Client: The target is an MPN domain-containing protein from Pseudomonadota, possibly just one domain of it.

Target sequence: MLFIQILPGQYQPAHNDDVIAEATHIYNQYLDRGTSLSSPIEAGKYIKLKLIAYEYEVFMVLFLDNQHRIISCDELFRGTINAANVYPREVVKAALLHNAAAVILAHNHPSGISEASQADISITEKLKSALDLVDITVLDHLVCGSDVYSLKEHGYL

Starting nanobody, numbered sequentially: EVQLVESGGGLVQTGGSLRLSCTASGSTFSDLILGWYRQVPGTQYELVAGILDEDIKRYEDSVKGRFTISRDNAKNTLYLQMNSLKPEDTGMYYCAGLDEFTGKKSWGQGTQVTVSS

Consultant: Every structure and binding effect here is a model's computed estimate, not a measurement.

Client: Would you expect the first trial, D31E/L52Q/A96F/E100D, to loosen the binder's hold?

Consultant: Yes, the predicted hold is far looser, and the binder cannot be placed reliably. In the starting design, our baseline, Leu52 lies against the target's Arg89 and Lys93, and Glu100 forms a salt bridge with Arg89. A polar glutamine or shorter aspartate might spoil those contacts, but no mutation is isolated.

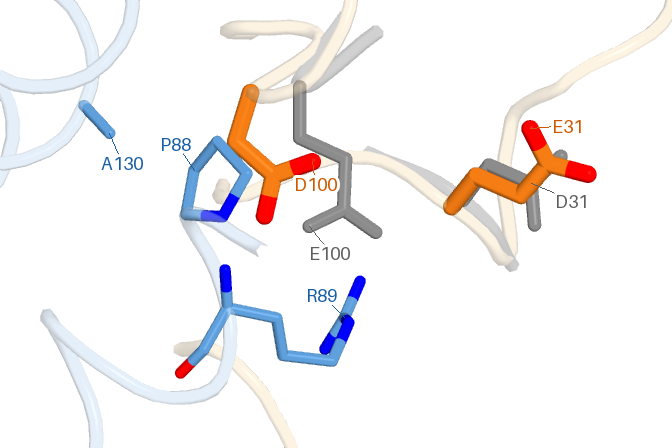
E100D and D31E overlaid on the earlier pose near Pro88, Arg89 and Ala130, with old side chains gray, new ones orange and target residues blue. The close-ups each come from a single predicted structure, whose polar contacts are dashed; the description keeps to bonds found in a majority of the models.

Client: Does D31E alone show enhanced affinity over the baseline?

Consultant: No, predicted affinity is comparable. In CDR1, Asp31 only grazes the target's Arg89, and glutamate finds no lasting partner. This mutation alone therefore seems unlikely to explain the previous loss.

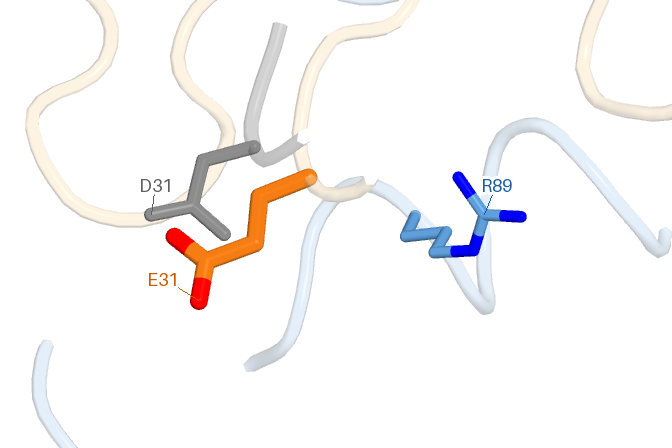
D31E with the target's Arg89.

Client: Might I33N be expected to bind more poorly?

Consultant: Yes, much poorer binding is expected, with no dependable placement. The binder's Ile33 rests on the target's Val92 and Leu133. Asparagine's polar amide probably gives up water there without finding hydrogen-bond partners in return.

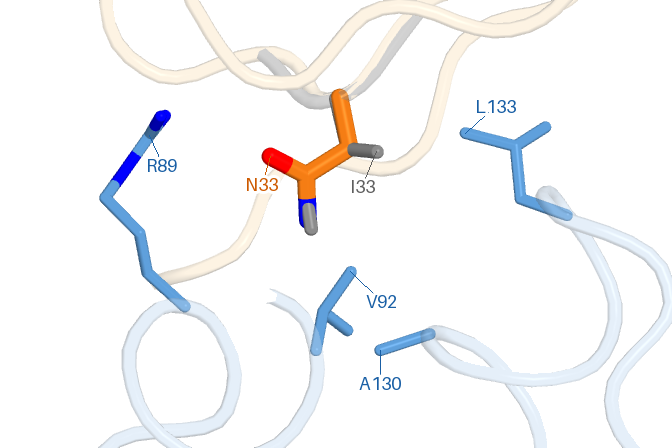
I33N overlaid on the earlier pose near the target's Val92, Ala130 and Leu133.

Client: Is it a worse binder after I56W?

Consultant: Yes, it is predicted to bind worse, and its position becomes uncertain. In CDR2, Ile56 meets the target's Lys93, Leu96 and Leu97 along a helix. Tryptophan is also hydrophobic, but may be too bulky to fit.

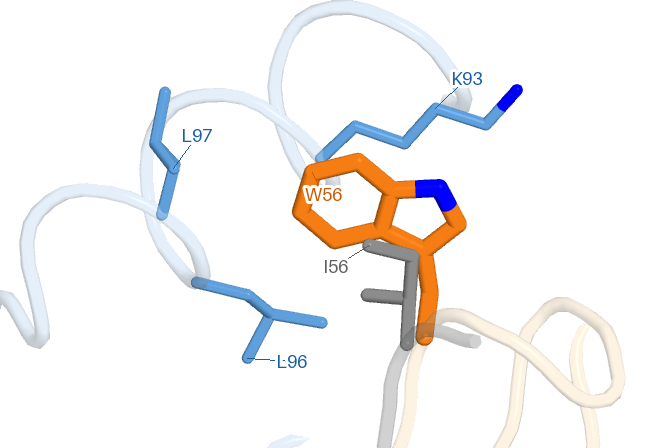
I56W with the target's Lys93, Leu96 and Leu97.

Client: Would I56A hurt the binder's grip?

Consultant: No, the predicted grip improves greatly, making this the baseline. Ala56 keeps only the contact with the target's Leu96, while the binder's Asp53 gains a salt bridge to Lys93. Although Tyr37 and Arg58 on the binder each lose a contact, the smaller side chain may let CDR2 settle so those charges can pair.

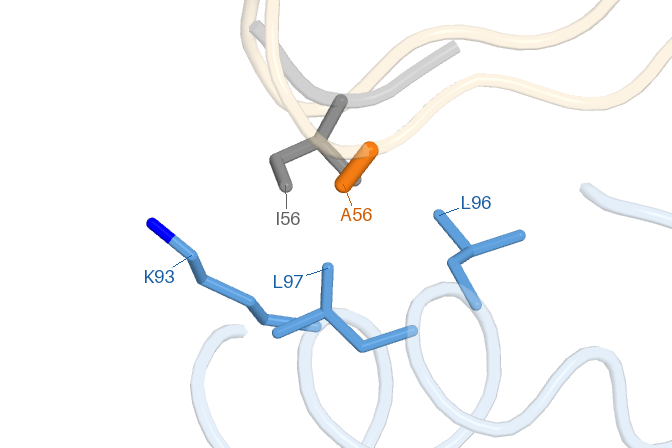
I56A with the target's Lys93, Leu96 and Leu97.

Client: Up, down, or flat: how does F101I affect binding?

Consultant: Down, by prediction. The backbone of Phe101, in CDR3, hydrogen-bonds to the target's Lys126, whereas Ile101 has no persistent contact. Isoleucine has the same backbone groups, so its branching may act indirectly by changing the loop's shape.

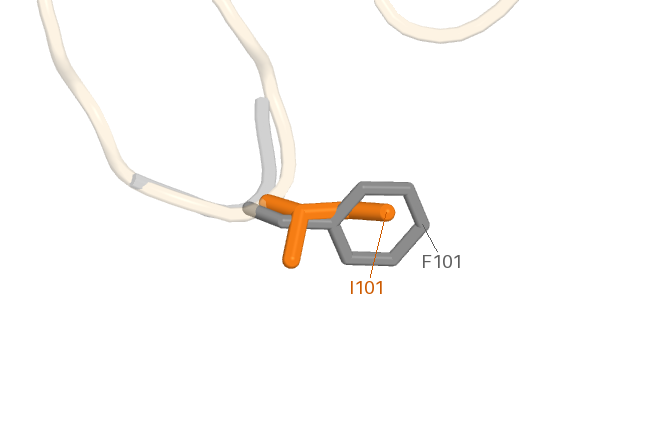
F101I with the old binder overlaid on the new pose, and no target residue near enough to draw.

Client: Would you expect I33L to loosen the hold?

Consultant: Yes, it loosens in the model. Leucine keeps isoleucine's contacts with the target's Val92, Ala130 and Leu133 and adds Val134, but the binder shifts. The contacts alone do not explain the loss.

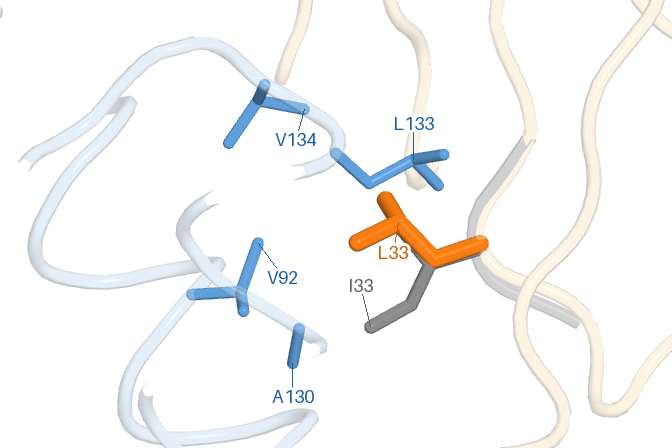
I33L with the target's Val92, Ala130, Leu133 and Val134.

Client: Does L32F/L52E/A56L/R58F show enhanced affinity over the baseline?

Consultant: No, predicted affinity is diminished, and the binder docks differently. Its Arg58 gives up hydrogen bonds to the target's Asn99 and Ala100, and Phe58 sits against Tyr46 and Leu49 instead. The binder's Glu52 pairs with the target's Lys45, Leu56 meets Glu42, and Phe32 has no regular partner. Which mutation drives the move is unresolved.

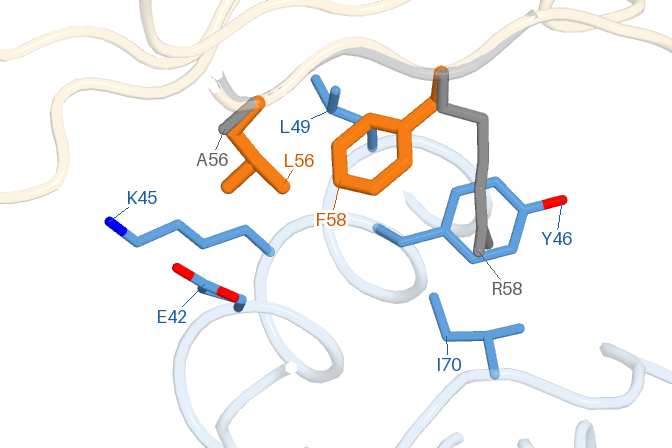
R58F and A56L near the target's Glu42, Lys45, Tyr46 and Leu49, with the old binder overlaid on the new pose.

Client: Might D53Y be expected to bind more poorly?

Consultant: Yes, poorer binding is expected. Tyrosine still touches the target's Lys93, but being neutral it cannot keep aspartate's salt bridge. The binder's Tyr37 regains contact with the target's Leu133, apparently without making up the difference.

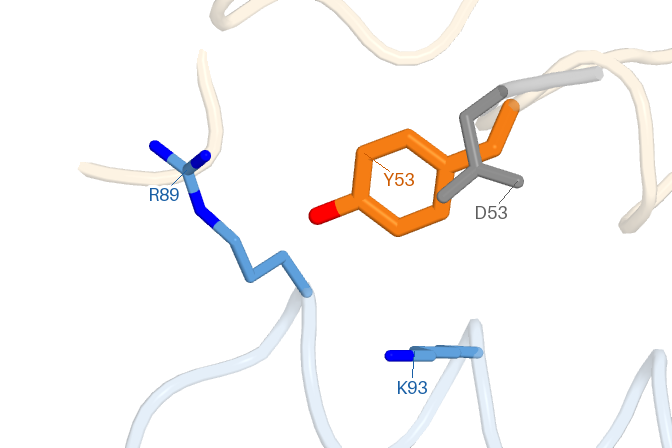
D53Y with the target's Arg89 and Lys93.

Client: Is it a worse binder after D31A/L32E/I33Y/L52D?

Consultant: Yes, far worse in the prediction, with no trustworthy arrangement. Binder positions 31 and 32 only brush the target, but Ile33 and Leu52 both cover its Val92. A large ring and a charge there are plausible culprits, though their effects cannot be separated.

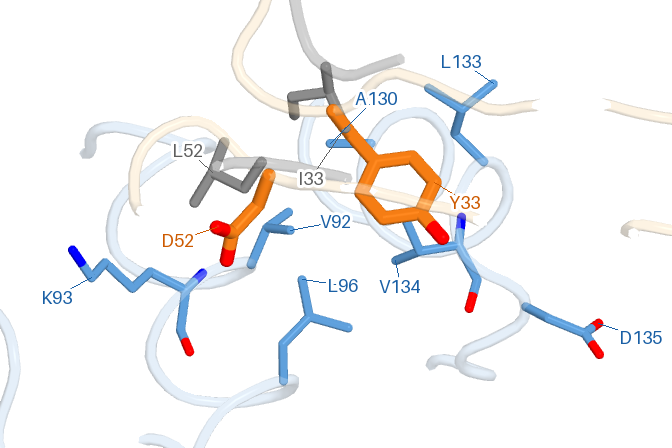
I33Y and L52D overlaid on the earlier pose near the target's Val92, Lys93 and Leu133.

Client: Would I33Q/L52N/A56F/F101Y hurt the grip?

Consultant: Yes, the predicted grip is much weaker, and the docking is uncertain. Polar amides replace both binder side chains covering the target's Val92, and a ring replaces the small alanine beside its Leu96. Any of these could contribute, as could the CDR3 change.

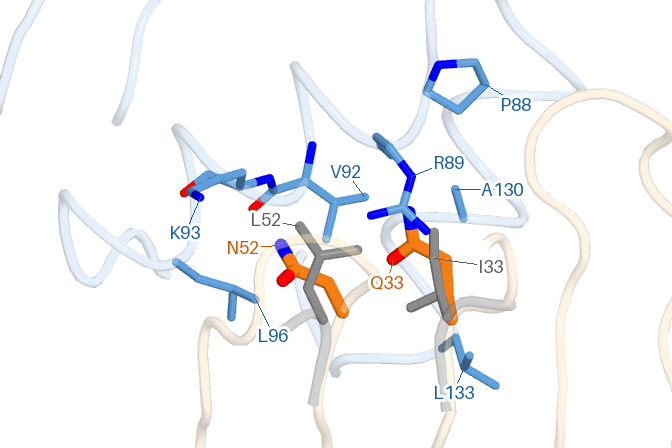
I33Q and L52N overlaid on the earlier pose near the target's Arg89, Val92 and Leu133.

Client: Up, down, or flat: how does G103M affect binding?

Consultant: Up in the model, so it becomes the baseline. In CDR3, Gly103 hardly reaches the target's Ser129, whereas methionine lies against Lys126, plausibly along its hydrocarbon stem. The binder's Arg58 also regains a hydrogen bond to the target's Val134 backbone. These gains seem to outweigh losing Phe101's hydrogen bond and Ile33's contact with the target's Val92.

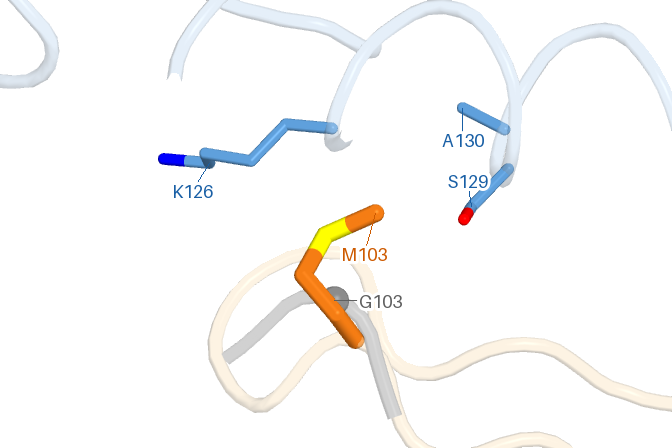
G103M with the target's Lys126, Ser129 and Ala130.

Client: Would you expect R58K to loosen the hold?

Consultant: No, the predicted hold is about the same, so arginine stays. It hydrogen-bonds to the target's backbone at Ala100 and Val134, while lysine uses Val134 and Asp135. Both touch the target's Leu96, though lysine loses Ile136. Either long, positive donor seems to serve.

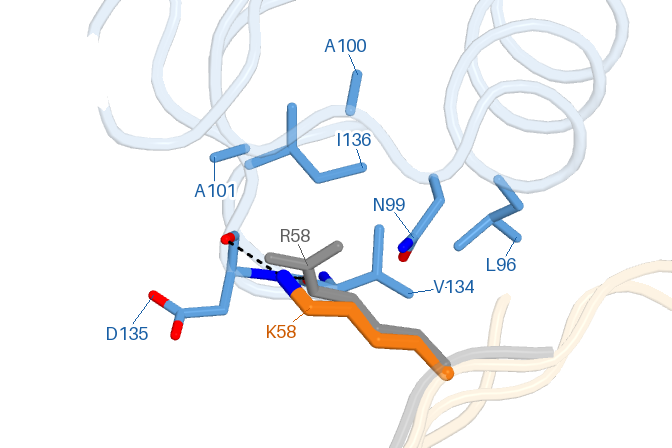
R58K with the target's Leu96, Ala100, Val134, Asp135 and Ile136.

Client: Does S30E/I33L/D55I/E100L show enhanced affinity over the baseline?

Consultant: Yes, predicted affinity is enhanced, and all four carry forward. Where the binder's Asp55 only skimmed the target's Leu97, Ile55 lies against both it and Lys93, adding hydrophobic cover. Leu33 adds contacts with the target's Val92 and Val134, and Glu30 keeps serine's backbone hydrogen bond to Arg89. Leu100 still touches that arginine but forfeits the salt bridge and a hydrogen bond. No single mutation earns the credit. I33L alone lowered predicted binding earlier, so it is either offset here or better suited to this background.

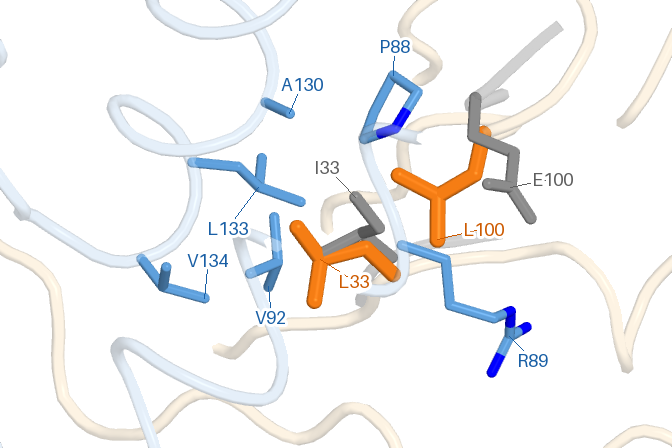
I33L and E100L with the target's Arg89, Val92, Ala130, Leu133 and Val134.

Client: Might L33K/D53E/L98H/L100D be expected to bind more poorly?

Consultant: Yes, far poorer binding is expected, and no convincing complex emerges. Lys33 would bring a charge into the target's hydrophobic patch, a likely cost. But the set also alters the binder's partners for Lys93, Ser129, Ala130 and Arg89, so the blame cannot be assigned.

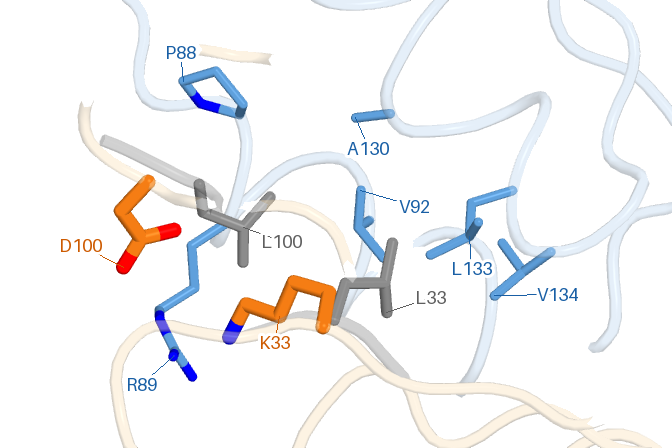
L33K and L100D overlaid on the earlier pose near the target's Arg89, Val92, Leu133 and Val134.

Client: Is it a worse binder after D53I?

Consultant: Yes, it is predicted to bind far worse. Isoleucine touches the target's Lys93 without a salt bridge. The binder's Glu30, Ile55 and Leu98 each lose a contact, while Ala56 gains one. Together with D53Y, this suggests the negative charge helps seat the binder.

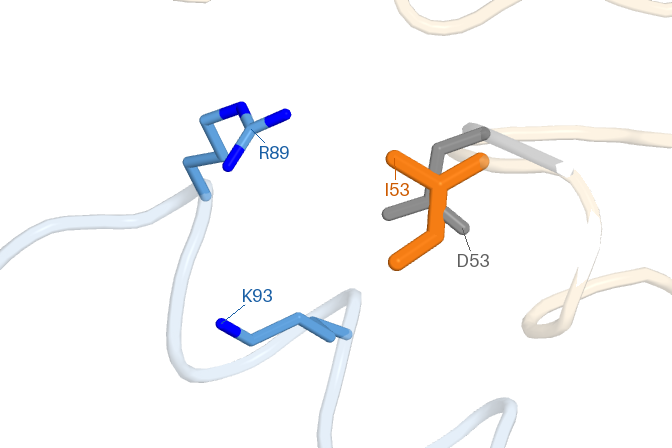
D53I with the target's Arg89 and Lys93.

Client: Which design comes out best overall?

Consultant: The one carrying S30E/I33L/D55I/I56A/E100L/G103M, which is predicted to bind far better than the start, with a confidently modelled interface.

Final sequence: EVQLVESGGGLVQTGGSLRLSCTASGSTFEDLLLGWYRQVPGTQYELVAGILDEIAKRYEDSVKGRFTISRDNAKNTLYLQMNSLKPEDTGMYYCAGLDLFTMKKSWGQGTQVTVSS

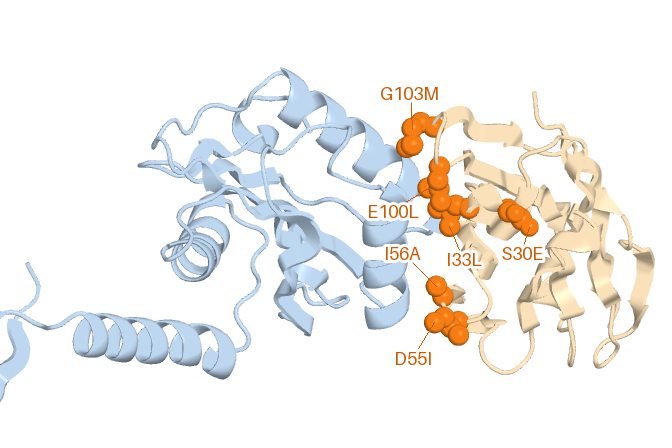
The whole final complex, with the target pale blue, the binder pale orange and side chains that differ from the start as orange spheres.

Client: So what does this target want from a binder?

Consultant: The predictions favor hydrophobic cover for its two helical stretches, flanked by specific polar contacts. Binder position 33 suits isoleucine or, in the final combination, leucine, against the target's Val92, Ala130, Leu133 and Val134. Leu52 and Ile55 extend that cover toward the target's Lys93 and Leu97, though neither position was changed alone.

In CDR2, the clearest preferences are a small residue at 56 and aspartate at 53, paired with the target's Lys93. Arginine or lysine at 58 can bond to the target's loop backbone. In CDR3, the predictions favor methionine at 103 beside the target's Lys126, and phenylalanine over isoleucine at 101, as tested before G103M. The binder's Tyr37 and Leu47 meet the target from Asp132 to Asp135, and its Leu98 meets Ser129 and Ala130, but their importance is not isolated.

The predictions argue against a polar residue at 33, bulk at 56 and loss of the charge at 53. Every set that made position 52 polar or charged also lowered predicted binding, though other mutations may share the blame.